# Tuning a nanobody against a bacterial relaxase domain

A tyrosine on a helix, offering both an aromatic face and a hydroxyl group, is the most distinctive residue of this binding site. It belongs to a bacterial relaxase/mobilization nuclease domain-containing protein, and the binder is a 117-residue nanobody.

Target sequence: MATTKIFSISADDLAALNYIANPDKTDNGRLIITEGCSSDPLQASHDFAEIRKHGTDKSSVLAQHFIVCFKPGEITPERALQLGQEICEHFLKGEYQYFMTCYIDKNHTHLHVVFNKTNCIDGRTF

Starting nanobody: QVQLVESGGGLVQAGGSLRLSCAASGITISIYNMAWYRQDPGKQRALVARITIKGNINYDDSVKGRFTISRDNAKNTVHLQMNSLKPEDTAVYYCNAINHEEGEEYWGQGTQVTVSS

Predicted structure:
């Protein structure tokens, strides 16, 4: 059974993006999928900030961090990324920038998704 | 209750040195990425230095060669040695602890560093 976690990022979304994009854990960056932003963490943080300028939320929240943990041997990294895209399509509807990675450095596969708090279409908060 | 308490800030002449300390209670820092951030008046907090769980270190370009971050897991403390200080280093400095896998994020109250010319 896969388990999931989601939590807000308030301090530094670039730090979170650099964390999830670690080349040692993402097969030298091969296991990265983005929507509406660069696959370079620094540029992606700028892409997120640019959209947040259009938002009305004054809280310190910058982004959300979503994690899916699979059991050992449950899924291949490539299949996990496909599943992550399907989840994000359903959940975010193509209206939010996201940066998704798949970690393979442990006994089991897990997905990381960092997505912007601000809707690209209307500027509302997630 | 988790607390990060900074100390070692103050007023110093340009070219001088300060050593900031961050004492953690309520967590064991060995499982956290530890960092120092600074906040200039009217700006967002910016990363100064980070030391990861595995000991990897990253510095902002403006402080490389002048500042040194270190962690002491046995004493549950993190330090920032600040040498060759410039007036531009004047800011409030914050200690930060993050565990990205568990979504844990803690901040200290900040310590003022003021560098006079």
């Amino acid at each position: 059974m896969a388990t999931t976690k989601i939590f807000s990022i308030s301090a530094d979304d670039l730090a979170a993006l650099n964390y999830i994009a670690n080349p040692d854990k993402t097969d030298n960056g091969r296991l990265i999928i983005t929507e509406g932003c660069s696959s370079d963490p620094l540029q992606a943080s700028h892409d997120f900030a640019e959209i947040r300028k259009h938002g009305t939320d004054k809280s310190s929240v910058l982004a959300q961090h979503f994690i899916v943990c699979f059991k050992p041997g449950e899924i291949t990294p490539e299949r996990a990324l496909q599943l992550g895209q399907e989840i994000c399509e359903h959940f975010l509807k193509g209206e939010y920038q996201y940066f998704m990675t798949c970690y393979i450095d442990k006994n089991h596969t897990h997905l990381h998704v960092v997505f912007n708090k601000t809707n690209c279409i209307d500027g509302r908060t997630f | 209750q988790v607390q990060l308490v900074e100390s070692g800030g103050g007023l110093v002449q340009a070219g001088g040195s300060l050593r900031l300390s961050c004492a953690a209670s309520g967590i064991t820092i060995s499982i956290y990425n530890m960092a120092w951030y600074r906040q200039d008046p009217g700006k967002q907090r910016a990363l100064v230095a980070r030391i990861t769980i595995k000991g990897n270190i990253n510095y902002d370009d403006s402080v490389k060669g002048r500042f040194t971050i270190s962690r002491d897991n046995a004493k549950n403390t993190v330090h920032l040695q600040m040498n060759s200080l410039k007036p531009e280093d004047t800011a409030v400095y914050y200690c930060n602890a993050i565990n990205h896998e568990e979504g844990e994020e803690y901040w200290g109250q900040g310590t003022q560093v003021t560098v006079s010319s």

All structures and binding effects described here come from computation, and none has been measured. Residues are numbered sequentially along each chain, without an antibody numbering scheme.

The tyrosine is the target's Tyr19. In the starting model, the binder's CDR3 loop meets it through His100 and Glu101, while Glu102 reaches the target's Lys5 and Glu105 its Ala11. From the binder's framework, Tyr37 hydrogen-bonds to the target's Asp12 and Trp107 rests against Ala11. Each mutant is built on, and compared with, the best design so far, called the reference.

## E102Q

The short version for E102Q: binding is predicted to be worse. The binder's Glu102, in CDR3, forms a salt bridge with the target's Lys5, whereas the glutamine mutant cannot be placed reliably on the target. Glutamine keeps the size of glutamate but lacks its charge, so the charge is probably what matters. The starting design remains the reference.

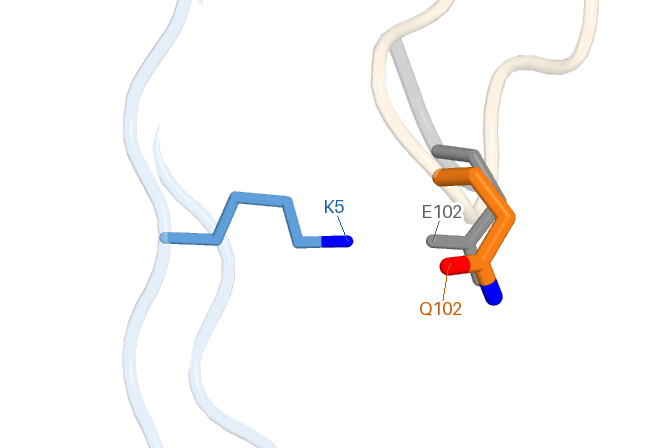
E102Q beside the target's Lys5, with the old side chain in gray, the new one in orange and target residues in blue. Dashes in these pictures mark polar contacts in a single prediction; some don't hold up in repeat predictions, and the text doesn't count them.

## T28S/I31N/E101D

For T28S/I31N/E101D, computed binding is stronger than that of the reference. Positions 28 and 31, in CDR1, make no lasting target contact before or after. In CDR3, the shorter Asp101 still lies against the target's Tyr19 and hydrogen-bonds to it, but loses Glu101's hydrogen bond to His112 and its backbone bond to Lys5. Meanwhile, the binder's Glu105 gains a hydrogen bond to the backbone of the target's Ser10.

The loop may have settled a little differently, but no single mutation can take the credit. All three are carried into the new reference.

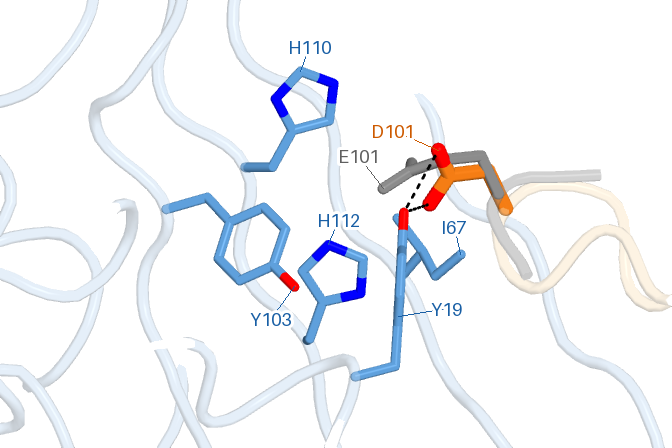
E101D among the target's Tyr19, Ile67, Tyr103, His110 and His112.

## R50G/H100D/E105Y

The R50G/H100D/E105Y mutant's predicted grip on the target is far looser than before. In the reference, Arg50 in CDR2 grazes the target's Asp12 and Ala15, His100 lies against Ala15, Ala16 and Tyr19, and Glu105 hydrogen-bonds to the backbone of Ser10 and Ala11. The mutant has no dependable binding mode. Removing the arginine, putting a charge on a largely nonpolar patch and replacing the carboxylate could each contribute. None is kept.

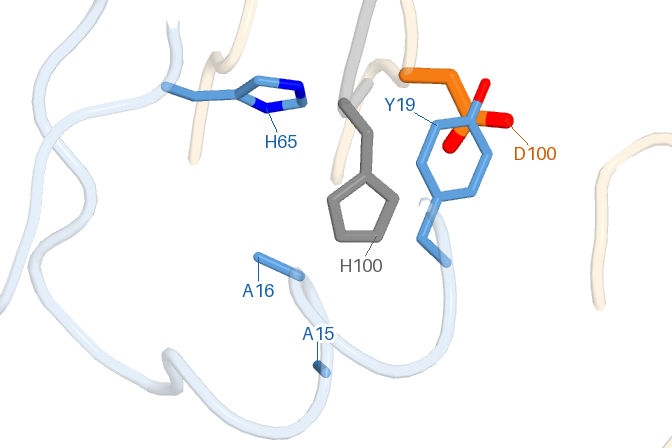
H100D, laid onto the reference pose, with the target's Ala15, Ala16, Tyr19 and His65.

## H100L/D101I/E102I

The H100L/D101I/E102I mutant is predicted to be a much weaker binder than the reference, and is discarded. Three consecutive polar CDR3 residues become aliphatic, and no credible complex emerges. The new side chains can supply neither Asp101's hydrogen bond to the target's Tyr19 nor Glu102's salt bridge to Lys5. Nonpolar bulk seems a poor substitute, though the individual effects cannot be separated.

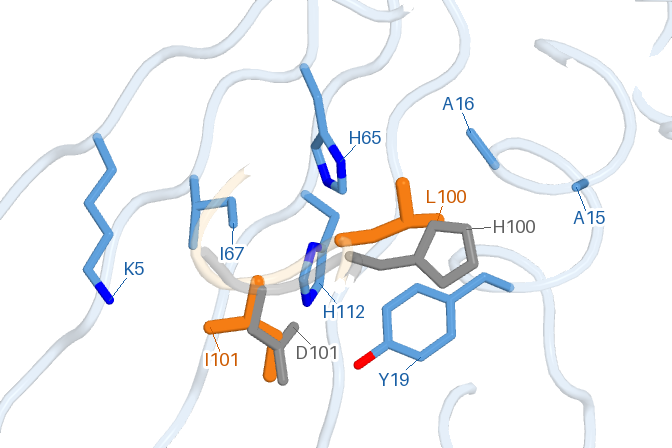
H100L/D101I, laid onto the reference pose, with the target's Lys5, Ala15, Ala16, Tyr19, His65, Ile67 and His112.

## H100Y/D101E/G103S

Introducing H100Y/D101E/G103S is expected to lower binding sharply. The mutant's position on the target is uncertain, and the reference stays. Each CDR3 mutation adds bulk: at His100 against the target's helix, at Asp101 beside Tyr19, and at Gly103, which brushes the target's Phe7. Glutamate already occupied position 101 in the starting design, so suspicion falls mainly on the other two.

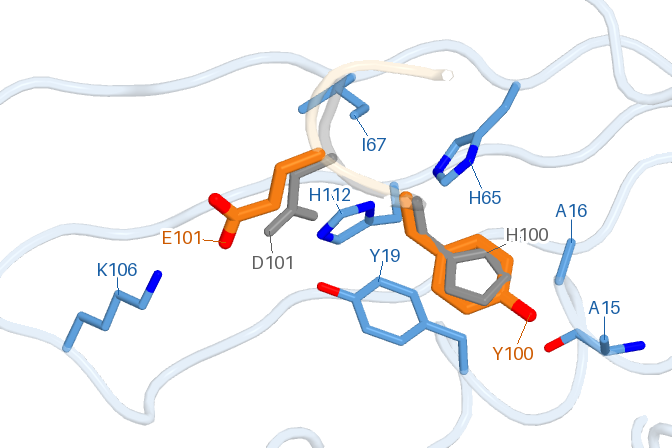
H100Y/D101E, laid onto the reference pose, with the target's Ala15, Ala16, Tyr19, His65, Ile67, Lys106 and His112.

## N58S

What N58S produces in the model is essentially unaltered binding. Neither asparagine nor serine at this CDR2 position makes steady contact with the target, so exchanging these small polar residues presumably leaves the interface undisturbed. The reference keeps Asn58.

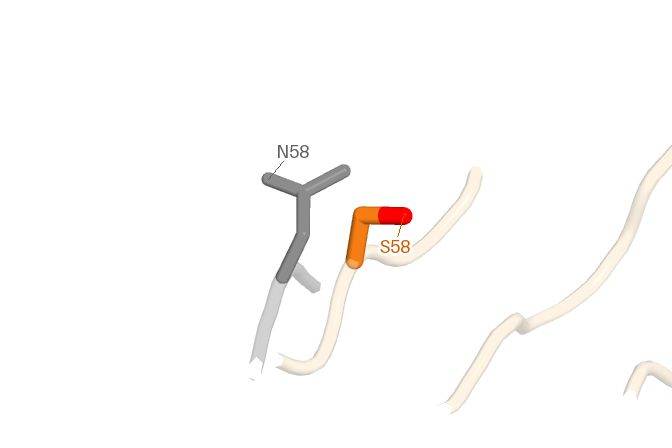
N58S, with no target residue close enough to be drawn.

## R50V

In short, R50V is predicted to bind far worse. The binder's Arg50 only skims the target's Asp12 and Ala15, yet with valine no convincing pose is found. Such light contacts do not explain so large a loss. Arginine may offer useful positive charge near Asp12, or support the binder's own structure. It stays in place.

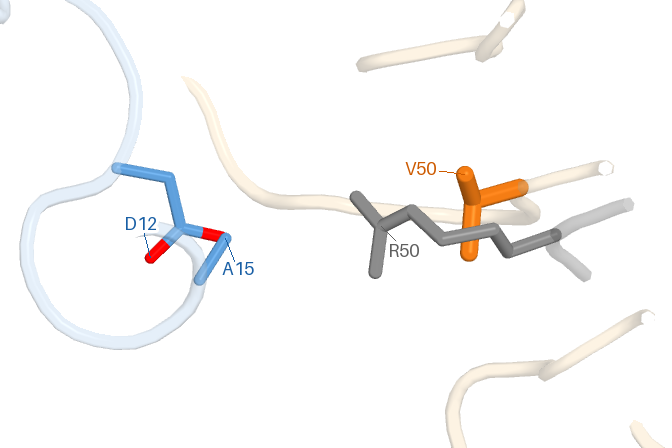
R50V near the target's Asp12 and Ala15.

## G103A

With G103A, modelled binding is far weaker than that of the reference. Gly103 in CDR3 makes only glancing contact with the target's Phe7, but one added methyl group leaves the complex poorly defined. Glycine takes little room and allows backbone angles that other residues resist, and either property could be needed here. The mutation is dropped.

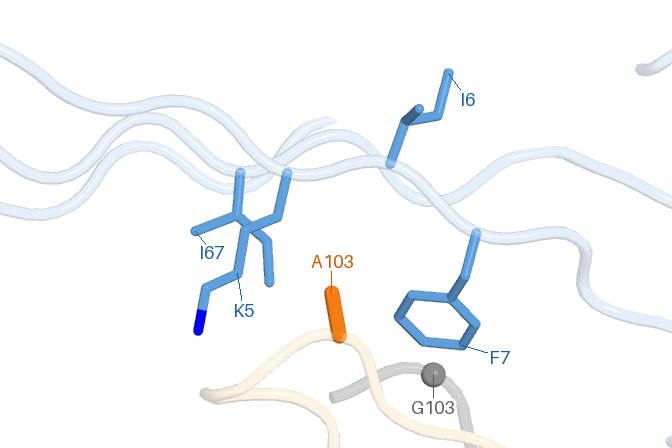
G103A beside the target's Lys5, Ile6, Phe7 and Ile67.

## D101E

The D101E mutant's computed hold on the target is about as tight as before. Glutamate keeps aspartate's contacts with the target's Tyr19 and regains the hydrogen bond to His112 and the backbone bond to Lys5. Extra contacts, then, need not improve a prediction. Either acid appears to serve, which suggests that E101D alone does not account for the earlier gain from T28S/I31N/E101D. The reference retains Asp101.

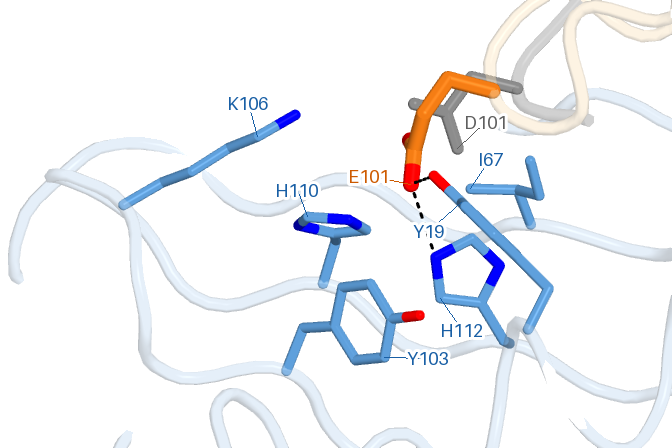
D101E among the target's Tyr19, Ile67, Tyr103, Lys106, His110 and His112.

## D101S

The D101S mutant is modelled as a weaker binder than the reference. Asp101 both touches and hydrogen-bonds to the target's Tyr19, while the serine version cannot be docked with confidence. Serine can form hydrogen bonds, but it is shorter and uncharged, so polarity alone appears insufficient. Aspartate stays.

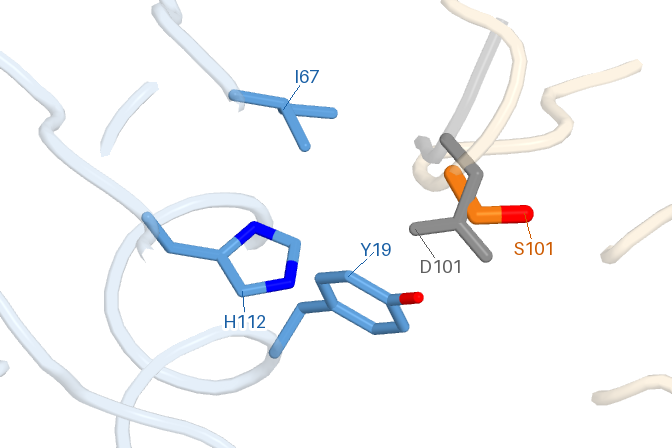
D101S with the target's Tyr19, Ile67 and His112.

## G103N

Introducing G103N is predicted to reduce binding greatly. Where the binder's glycine sits lightly by the target's Phe7, asparagine yields no trustworthy pose. Asparagine tolerates glycine-like backbone angles better than most residues, so this result, alongside G103A, hints at a shortage of space, although loop shape may also matter. Glycine is retained.

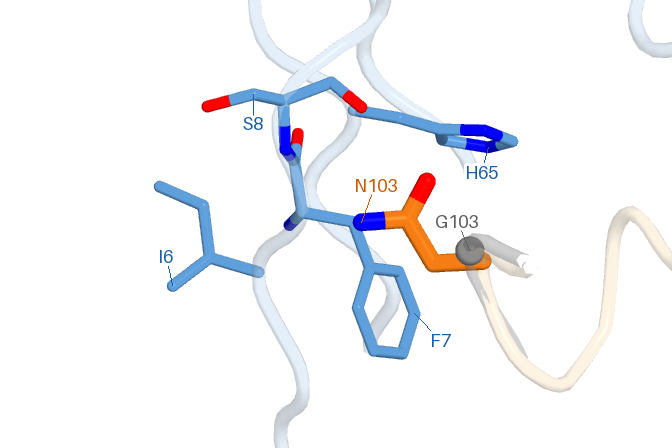
G103N, laid onto the reference pose, with the target's Ile6, Phe7, Ser8 and His65.

## N33R

What N33R produces is far tighter predicted binding. Asn33 in CDR1 has no steady target contact, while the longer arginine just reaches the target's Asp12 and Ala15. Elsewhere, the binder's Glu105 now also rests against the target's Ile9.

These modest contacts do not fully explain the size of the gain. Added positive charge near Asp12 is a plausible cause, which would fit the R50V result, although no salt bridge is seen. This mutant becomes the reference.

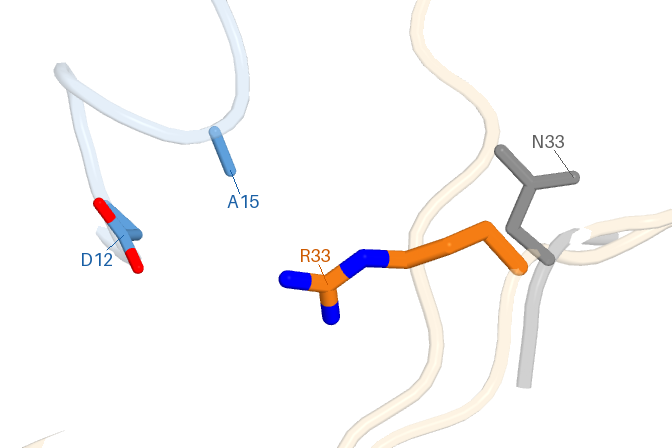
N33R near the target's Asp12 and Ala15.

## H100F/E102D/E105S

The verdict on H100F/E102D/E105S is much worse predicted binding. The nanobody adopts a different pose, in which Phe100 meets the target's Asn18, Asn22 and Pro23 instead of the Ala15, Ala16 and Tyr19 that histidine covers. Asp102 lacks the salt bridge to Lys5, and Ser105 loses glutamate's contacts with Ile9, Ser10 and Ala11. The shortened side chains may fail to reach their partners, or the larger ring may displace the loop. The reference is unchanged.

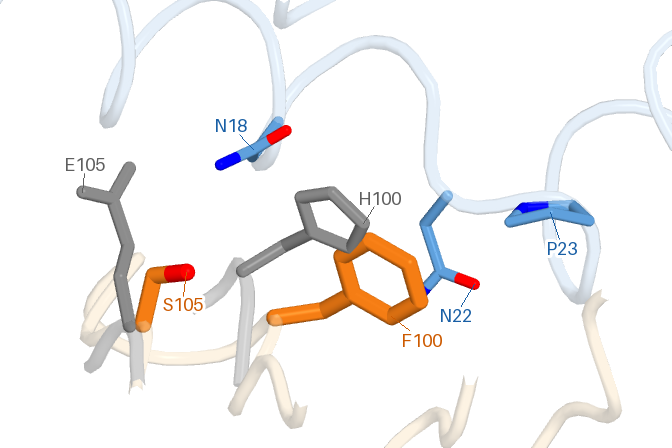
H100F/E105S, with the old binder laid onto the new pose, and the target's Asn18, Asn22 and Pro23.

## H100Y

For H100Y, computed binding is far below that of the reference. Histidine fits against the target's Ala15, Ala16 and Tyr19, whereas tyrosine leaves the binding mode unresolved. Its larger ring may not fit. Since aspartate, leucine and phenylalanine also appear in poorly performing combinations, histidine's particular blend of compactness, flatness and polarity may be what suits this patch. His100 stays.

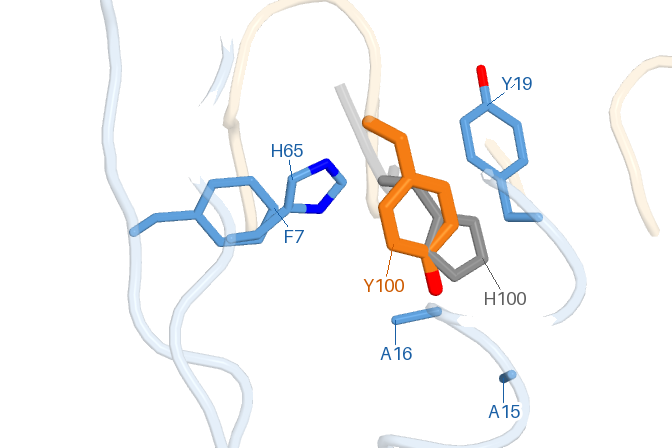
H100Y with the target's Phe7, Ala15, Ala16, Tyr19 and His65.

## D101L

The D101L mutant's grip is predicted to be far looser than before. In the current reference, Asp101 lies against the target's Tyr19, hydrogen-bonds to it and makes a backbone hydrogen bond to Lys5. With leucine, no reliable arrangement is found. Leucine resembles aspartate in shape but has no polar side-chain atoms, which, together with D101S and D101E, points to the carboxylate as the useful feature. The mutation is not kept.

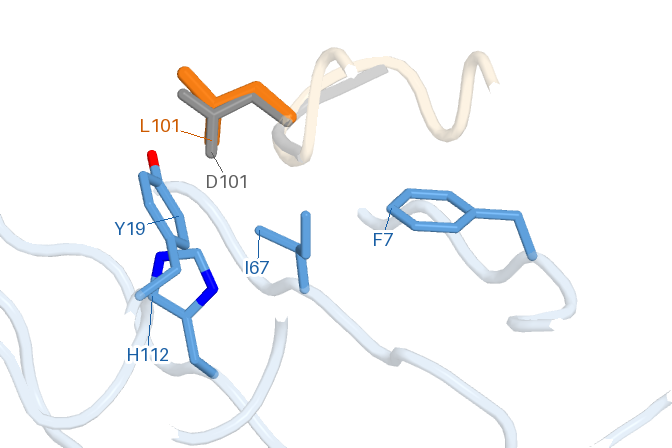
D101L with the target's Phe7, Tyr19, Ile67 and His112.

## The final design

The best design carries T28S/I31N/N33R/E101D. It is predicted to bind far better than the starting nanobody, with moderate confidence in the modelled interface.

Final sequence: QVQLVESGGGLVQAGGSLRLSCAASGISISNYRMAWYRQDPGKQRALVARITIKGNINYDDSVKGRFTISRDNAKNTVHLQMNSLKPEDTAVYYCNAINHDEGEEYWGQGTQVTVSS

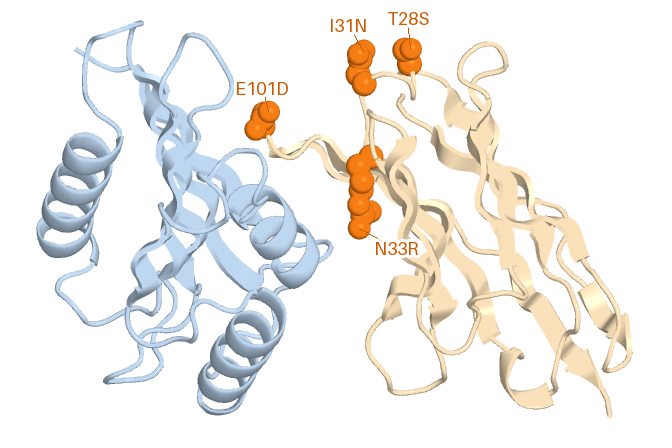
The whole final complex, with the target in pale blue, the binder in pale orange and the side chains that differ from the start as orange spheres.

## What this target wants from a binder

The predictions favor an interface carried by an acidic CDR3. That means histidine at position 100 against the target's helix, aspartate or glutamate at 101 for Tyr19, glutamate at 102 for Lys5, and glycine at 103 beside Phe7. Glu105 holds the target's Ile9 to Ala11 stretch, though it is only ever changed in combination. Framework residues Tyr37 and Trp107 meet Asp12 and Ala11, and their alternatives are untested.

Near the target's Asp12, the predictions favor arginine at binder positions 33 and 50, despite their light contacts. They argue against removing the charge at 50, 101 or 102, enlarging the ring at 100, adding a side chain at 103, or making the CDR3 contact residues aliphatic.